# Shaping a minibinder against ATP synthase subunit F

The target was subunit F of the ATP synthase from Candidatus Bathyarchaeota, in a sequence that may represent one domain of the protein.

Target sequence: MIGYVIGDGDMVTGFRLVGVDGVEVASVDEAKQALDKALALSDVGIIVISQAYSTDPAIRDQIDKVRQERITPLIVELPGSRGQSKYIPISSTISKILGIKI

The starting design was a helical minibinder of 93 residues: SNRERTIKIKLEQALVALRIGRKAVEDTDKSLKRQISRTIRGIESGEVTAEEAVEALKKVIERLEPYAENSLVAQLVVSALVQLVEQIEKALN

Modelled complex:
């Protein structure tokens, strides 16, 4: 499976439309449990986690540990639908990395 | 060193993202498919330095970015590669 989503209901619903499974969470505790379960899955290439939860210190520590110790899964942090318009500002991130202004 | 090991792991992670991205465009953009394949081979063979790998990754990101507007898979790959480039550049400094 290409990915697994941990986020709010709108985020999970959006990924489901393109065939990416996920779990809706409503608290840091639920997100932490969901992350632990997702890391135990053997065939996940990418875990997508909402930034509403990935900034929590315990979740942050686990993400950092996974990134340092494992090739898979990749962990991608995305803004949740709640704190953003439906528009994701990926171009500003790309500009920062490429050293160009948009 | 820890720096060199960190960079090696992150380049392996970039290969995972590149393979997903190549599959996502293989039927729609054969030039980009070939560019991604060359980038993969350069990293796998060890023929490129970490700095050269970062520059190749940035070019792939730039080429994939237009697809991210209409493809969630492309958006995920671009996001993963951007975050990996940031981590590699931090480790190189």
């Amino acid at each position: 499976m290409i990915g697994y989503v941990i986020g709010d209901g709108d985020m999970v619903t959006g990924f489901r439309l393109v065939g990416v499974d996920g779990v809706e969470v409503a608290s840091v505790d639920e997100a932490k449990q969901a992350l632990d379960k997702a890391l135990a899955l053997s065939d996940v290439g990418i875990i997508v986690i909402s930034q509403a939860y990935s900034t929590d210190p315990a979740i942050r520590d686990q993400i950092d540990k996974v990134r340092q110790e494992r090739i898979t899964p990749l962990i991608v942090e995305l803004p949740g639908s709640r704190g953003q318009s439906k528009y994701i500002p990926i171009s500003s991130t790309i500009s920062k990395i490429l050293g160009i202004k948009i | 060193s820890n720096r060199e090991r960190t960079i090696k792991i992150k380049l392996e992670q970039a290969l995972v993202a590149l393979r997903i991205g190549r599959k996502a465009v293989e039927d729609t953009d054969k030039s980009l498919k070939r560019q991604i394949s060359r980038t993969i081979r350069g990293i796998e063979s060890g023929e490129v330095t970490a700095e050269e790998a970062v520059e190749a990754l940035k070019k792939v990101i730039e080429r994939l970015e237009p697809y991210a507007e209409n493809s969630l898979v492309a958006q995920l790959v671009v996001s993963a590669l951007v975050q990996l480039v940031e981590q590699i550049e931090k480790a190189l400094n």

The site on the target centred on hydrophobic strand residues, including I46, V48, L74 and V76, together with F15 and V18 from a helix. The target's R67 and Q68 supplied polar groups, and the loop following them presented R70, I71 and T72. The binder met this surface mainly with helices 1 and 4.

All structures and binding effects described here were computed, not measured. Each round made one or two swaps in the parent, meaning the best design so far.

## The two contact helices and their scaffold

Round 1 made the swap V16->A in helix 1, where valine had rested against the target's T72 and L74. The prediction classed this variant as affinity-lowering. Alanine only grazed those residues, suggesting that valine's two extra carbons were needed to fill the space.

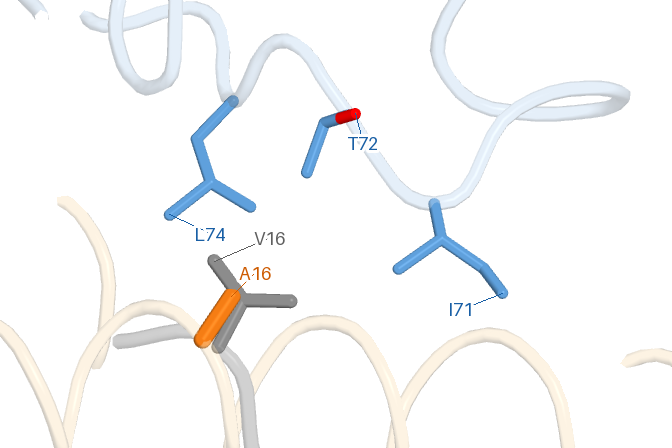
V16->A beside target I71, T72 and L74, with the old side chain in gray, the new one in orange and target residues in blue. The close-ups each come from a single predicted structure, whose polar contacts are dashed; the discussion ignores those that don't recur across predictions.

Round 2 combined S79->D and A80->H in helix 4. Serine had lightly touched target V76, L78 and I90, and alanine had brushed L74 and V76. The variant was predicted to bind far worse. No reliable bound arrangement emerged, so its contacts could not be read. Charge or bulk against the hydrophobic strand may have been responsible.

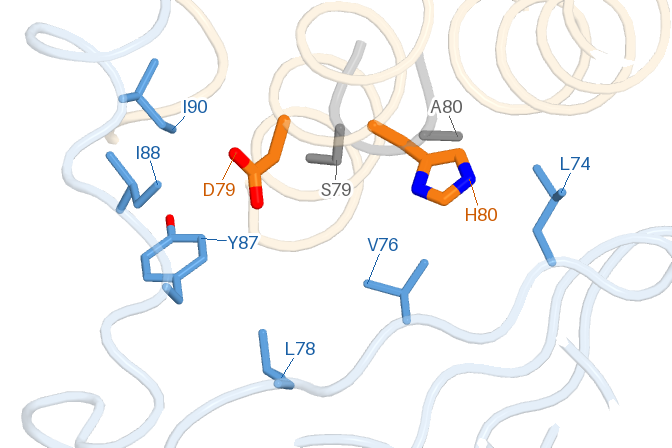
S79->D and A80->H with target L74, V76, L78, Y87, I88 and I90.

Round 3 paired N2->Y, at a helix 1 position without a stable target contact, with V82->M in helix 4, where valine had packed against target T93 and I97. With both in the sequence, predicted affinity was higher, and this design became the parent. Tyrosine made no lasting contact, while methionine met target P89. The binder shifted, bringing its L76, Q83 and Q87 against target I46, V76 and R67 respectively, while its I20 left target I2 and I46. Better seating of helix 4 may explain the gain, though neither swap could be credited alone.

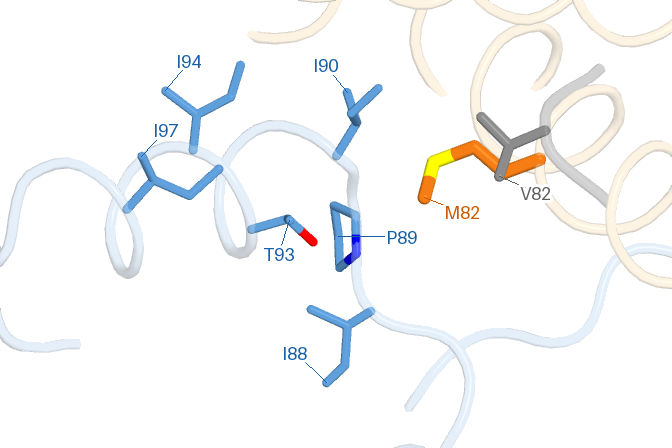
V82->M with target I88, P89, I90, T93, I94 and I97.

Round 4 tested I40->L in helix 2, where isoleucine had no regular contact with the target. The swap was expected to leave affinity about the same, and the parent was kept. Leucine also stayed off the interface, although the binder shifted and its Q75 reached target Y87. The scaffold apparently accepted either isomer.

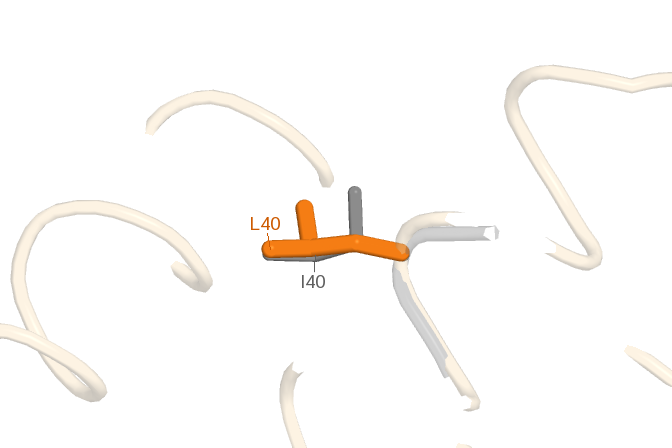
I40->L, with no target residue near enough to be drawn.

## Along the target's strand and the loop before it

Round 5 introduced T6->V in helix 1, replacing a threonine that hydrogen-bonded to target Q68. In silico, affinity declined sharply relative to the parent. Valine held no contact, the binder moved, and its I9 left target E69. Valine resembles threonine in shape but has a methyl in place of the hydroxyl, so the missing hydrogen bond was the likely cause.

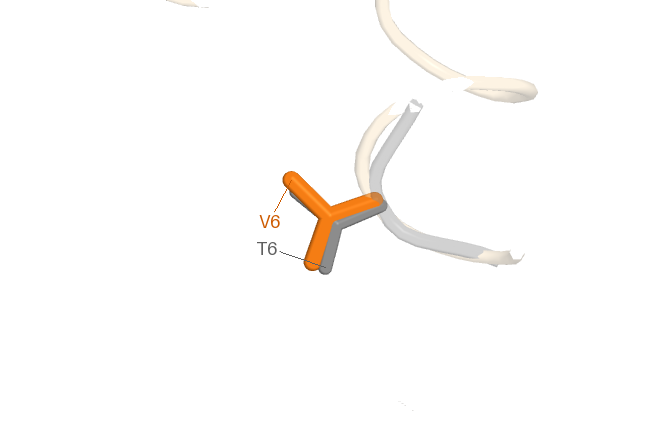
T6->V, with the old binder laid onto the new pose and no target residue close enough to show.

Round 6 made A80->S in helix 4, where alanine had just reached target L74 and V76. The variant was annotated as affinity-lowering in the prediction. Serine touched the same pair just as lightly, but the binder shifted and its I9 lost target E69. A hydroxyl is costly to bury without a partner, which may have made it a poor match for these nonpolar side chains.

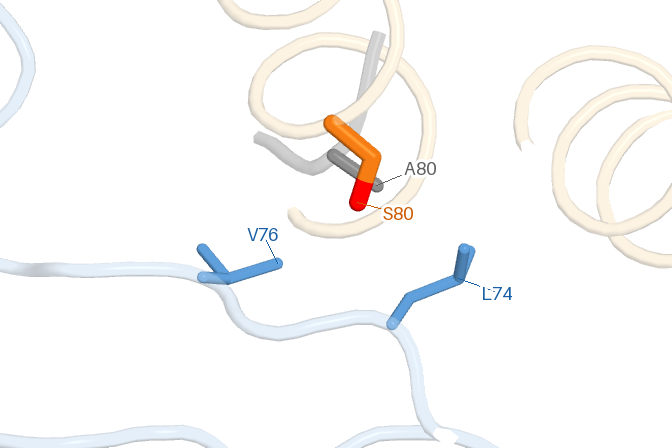
A80->S beside target L74 and V76.

Round 7 joined I9->V and A17->R in helix 1. Isoleucine had leaned on target E69, and alanine had skimmed target L74. The variant was modelled as binding much worse. It could not be placed on the target with confidence. A long, charged arginine beside a hydrophobic strand was a plausible cause, but its effect was not separated from that of shortening I9.

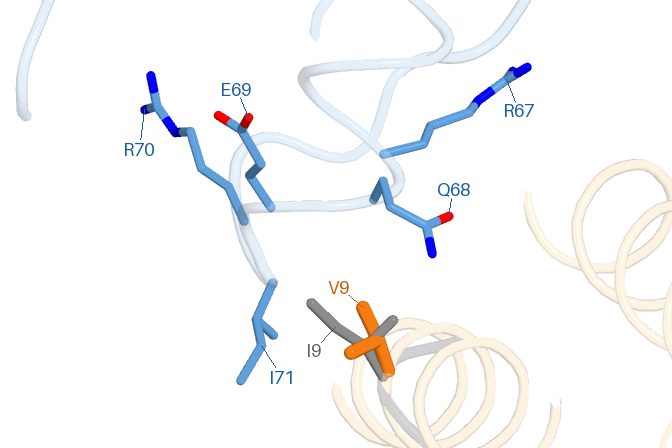
I9->V with target R67 through I71, the variant laid onto the earlier design's pose.

Round 8 tried A80->K, again replacing the alanine at the edge of target L74 and V76. Once lysine was in place, computed affinity was far lower. Lysine packed against both residues and hydrogen-bonded to the backbone of target I75, but its positive charge lay near that of target R67. The binder shifted, and its Q83 came off target V76. Repulsion probably added to a broader problem, since every variant with a larger, more polar residue at position 80 had fared worse.

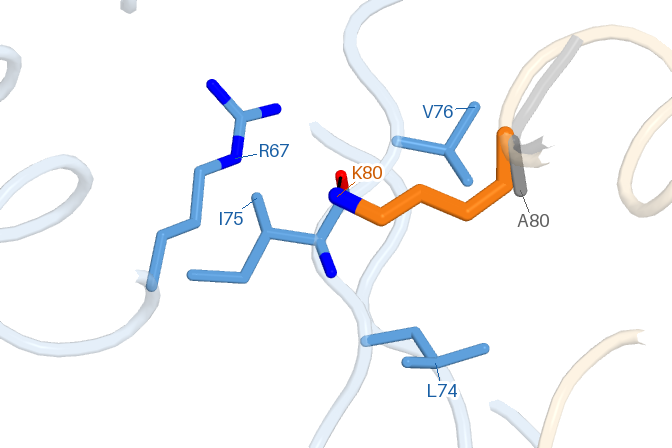
A80->K with target R67, L74, I75 and V76, the old binder laid onto the new pose.

Round 9 combined I9->W in helix 1 with V73->L in helix 4. The old residues had packed against target E69 and I2 respectively. The pair was expected to lower affinity greatly. Tryptophan lay along target Q68 through I71 and hydrogen-bonded to the backbones of R67 and Q68, while leucine scarcely reached target I2. These contacts did not readily explain so large a loss.

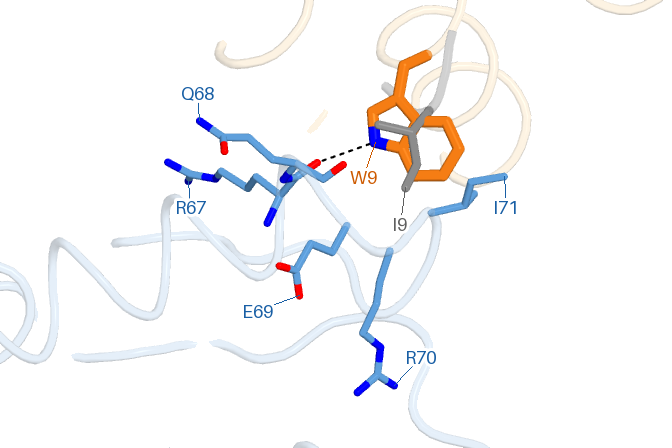
I9->W with target R67, Q68, E69, R70 and I71.

Round 10 brought together K10->L in helix 1 and E86->I in helix 4. Lysine had grazed target R67 and Q68, and glutamate had no persistent contact in this parent. Computed affinity fell well below the parent's. Leucine found no partner, while isoleucine met target I97. In the shifted pose, binder I20 regained target I2 and I46, but binder I9, V73 and Q83 lost packing. The exchange may have been unfavorable, as may the replacement of two charges with hydrophobic groups.

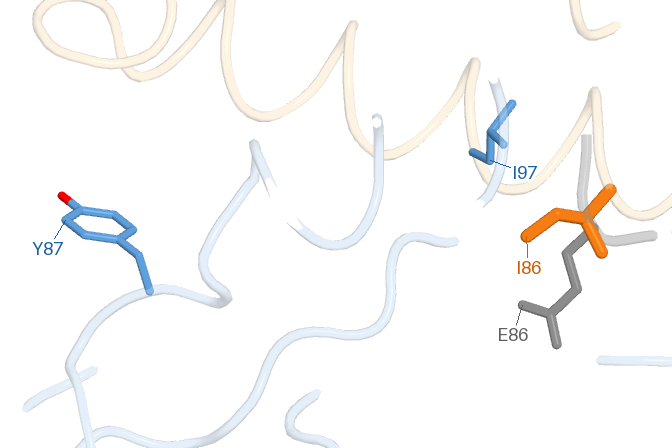
E86->I with target Y87 and I97.

## Helix 4 and the polar contacts at target R67 and Q68

Round 11 made V77->I in helix 4, where valine had no sustained contact with the target. The prediction marked the variant as affinity-enhancing, and it became the parent. Isoleucine did not engage the target either. The binder shifted so that its L76 gained target V48, while its V73 and Q83 gave up packing against target I2 and V76. The added carbon probably acted indirectly, by adjusting how helix 4 sat within the binder.

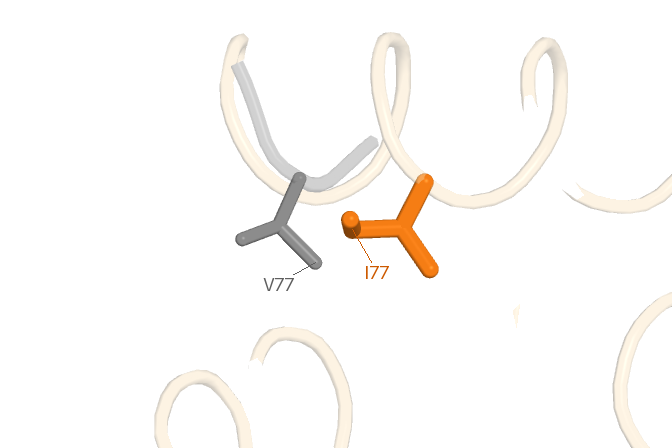
V77->I, with no target residue within drawing distance.

Round 12 applied T6->V to this new parent, in which threonine both hydrogen-bonded to target Q68 and packed against it. The variant was predicted to bind worse. Valine kept neither interaction. The loss was smaller than in round 5, but seeing it in two parents strengthened the inference that the hydroxyl mattered.

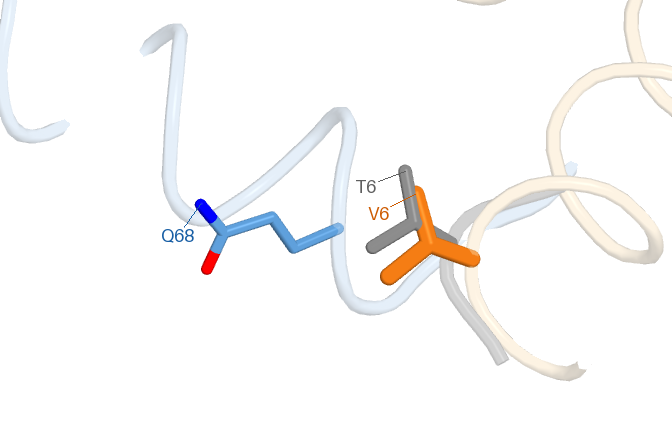
T6->V beside target Q68.

Round 13 placed L72->K and Q87->K in helix 4. Leucine had rested on target F15 and V18, and glutamine on target R67. With both lysines present, predicted affinity was much lower. Binder K72 still packed against F15 and V18, but K87 lost R67. The pose shifted, breaking the hydrogen bonds from binder T6 to target Q68 and from binder Q83 to the backbone of target E77. Repulsion between K87 and the target's arginine was one possible cause, though neither swap was tested alone.

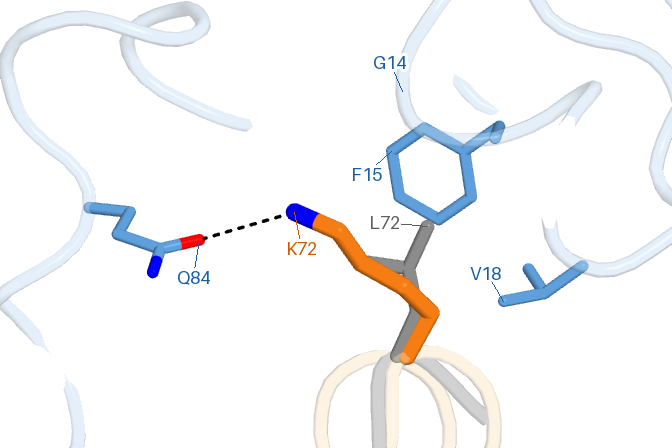
L72->K with target G14, F15, V18 and Q84, the old binder laid onto the new pose.

Round 14 tested Q83->N in helix 4, where glutamine had hydrogen-bonded to target R67 and the backbone of target E77. The swap was expected to reduce affinity severely. Asparagine made neither bond and only brushed R67. The binder moved, its A24 meeting target I102 while its T6 and Q87 lost their partners. Asparagine carries the same amide on a chain one carbon shorter, so reach was probably decisive.

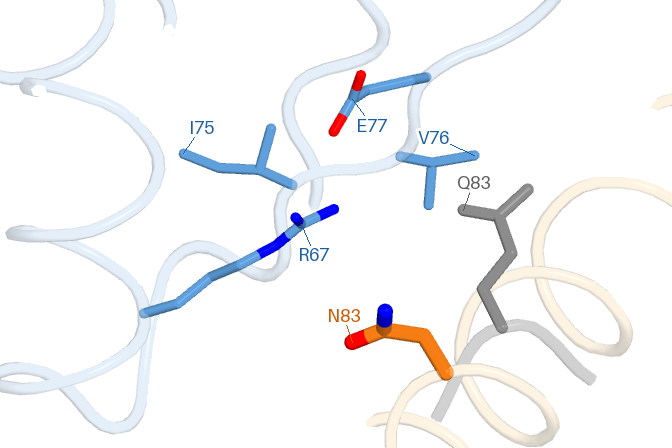
Q83->N with target R67, I75, V76 and E77.

## The hydrophobic patch and its rim

Round 15 paired K33->Y, away from the interface in helix 2, with L76->A in helix 4. Leucine had nestled among target F15, I46, V48 and V76. In silico, affinity dropped far below the parent's. Tyrosine stayed clear of the target, and alanine made only glancing contact with target V48, V76 and L78. Binder T6 and Q83 also lost their bonds to target Q68 and E77 as the pose shifted. Removing leucine's hydrophobic bulk was the likelier cause, although an effect of tyrosine could not be excluded.

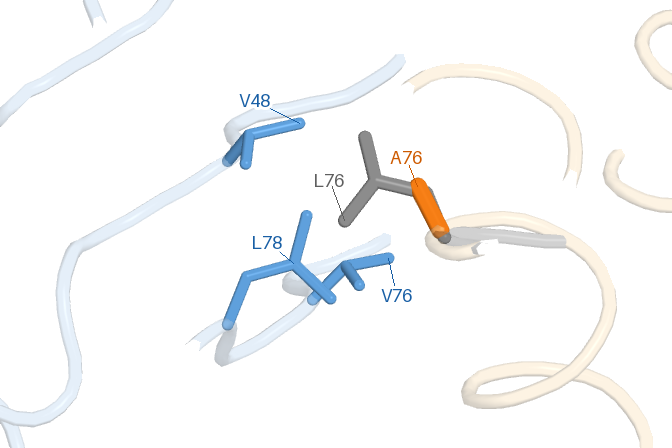
L76->A with target V48, V76 and L78, the old binder laid onto the new pose.

Round 16 introduced A17->E in helix 1, where alanine had lightly touched target L74. The variant was classed as strongly affinity-lowering by the computation. The binder adopted a different pose, with glutamate against target I46. The original arrangement probably could not accommodate a larger, charged residue here, a reading that also fitted the arginine of round 7.

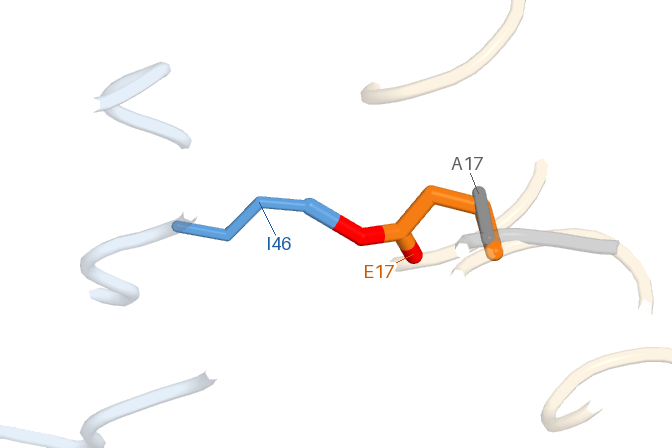
A17->E beside target I46, the old binder laid onto the new pose.

Round 17 combined N70->D in helix 3 with L72->R in helix 4. Asparagine had grazed target K96, and leucine had covered target F15 and V18. The variant was predicted to bind about as well as the parent, which was retained. In a shifted pose, aspartate held no contact, while arginine packed against target G14, F15 and V18 and hydrogen-bonded to the G14 backbone. Its hydrocarbon stem may have stood in for leucine. This suggested that positive charge at position 72 was not, by itself, the explanation for round 13.

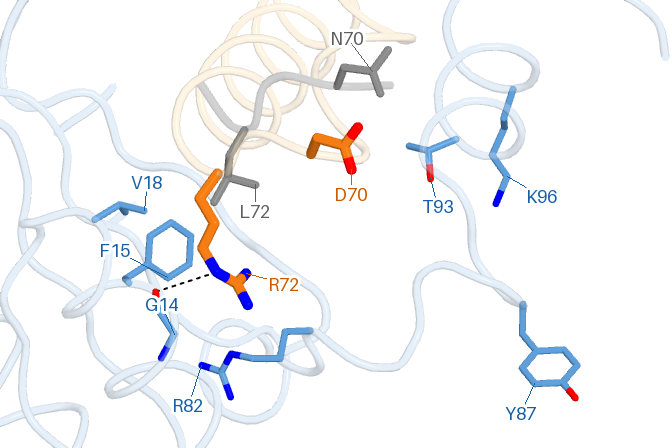
N70->D and L72->R among target residues including G14, F15, V18 and K96.

Round 18 made E12->R in helix 1 and E69->L in helix 3. Binder E12 had lain against target I71, and binder E69 had just reached target K96. With both swaps in place, predicted affinity was essentially unchanged, and the parent stayed. Arginine kept the I71 contact, while leucine packed against target I88 and hydrogen-bonded through its backbone to K96. Position 12 seemed to accept either charge, though opposing effects of the two swaps could have cancelled.

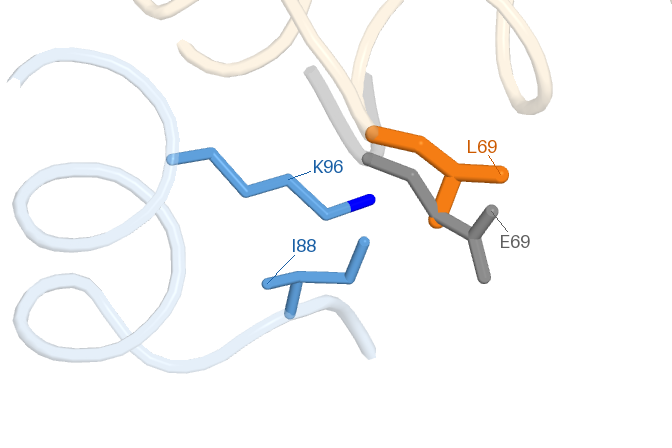
Binder E69->L with target I88 and K96.

Round 19 joined Q75->R and Q87->L in helix 4. The first glutamine had skimmed target Y87 and I88, and the second had rested on target R67. The swaps were expected to lower affinity. Arginine made no stable contact and leucine hardly reached R67, although binder I9 gained target R70 and binder K10 bonded to the R67 backbone. As in round 13, loosening the contact at binder position 87 may have contributed, but a second swap again prevented a firm conclusion.

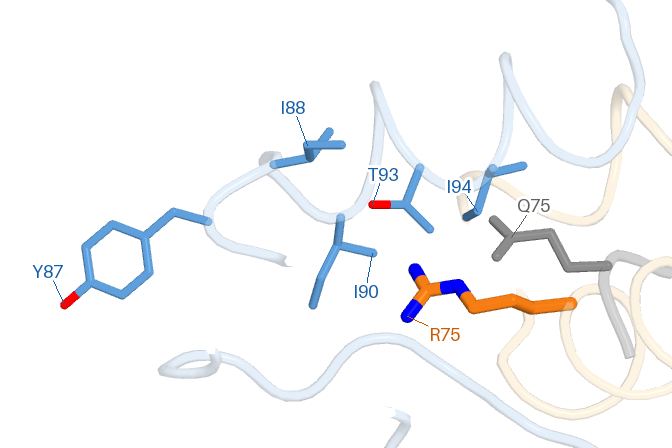
Q75->R with target Y87, I88, I90, T93 and I94.

## The interface as a whole

The best design came from round 11 and carried N2->Y, V82->M and V77->I. It was predicted to bind far better than the starting design, with a confidently modelled interface in which its Y2 packed against target Q68.

Final sequence: SYRERTIKIKLEQALVALRIGRKAVEDTDKSLKRQISRTIRGIESGEVTAEEAVEALKKVIERLEPYAENSLVAQLIVSALMQLVEQIEKALN

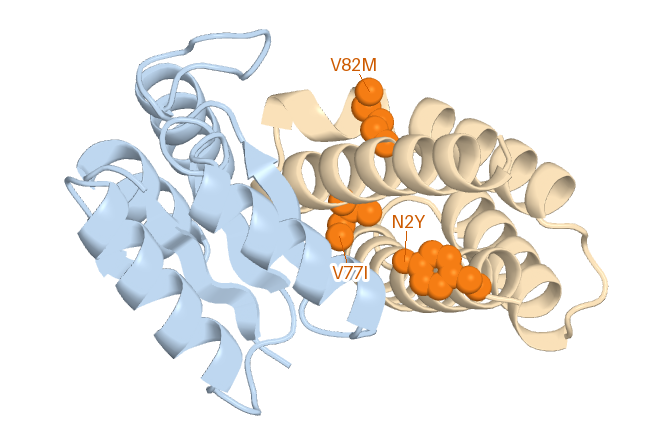
The final complex, with the target in pale blue, the binder in pale orange and the side chains changed by N2->Y, V82->M and V77->I as orange spheres.

The predictions favored a hydrophobic centre with well-placed hydrogen bonds beside it. Binder L76 covered target F15, I46, V48 and V76, and binder V16 covered target M1, T72 and L74. Both appeared to need more nonpolar bulk than alanine. Among the polar positions, the predictions favored threonine at 6 for target Q68 and the full length of glutamine at 83 for target R67 and E77. Binder Q13 bonded to the backbones of target R67 and R70 but was never varied, and the case for glutamine at binder position 87 rested on paired swaps.

Away from direct contact, isoleucine was favored over valine at binder position 77. Binder positions 12 and 72 tolerated arginine in paired swaps that preserved their packing. The predictions argued against shortening the main contact residues, bringing positive charge close to target R67 from helix 4, or replacing binder A17 and A80 with larger polar or charged side chains, even where these made additional contacts.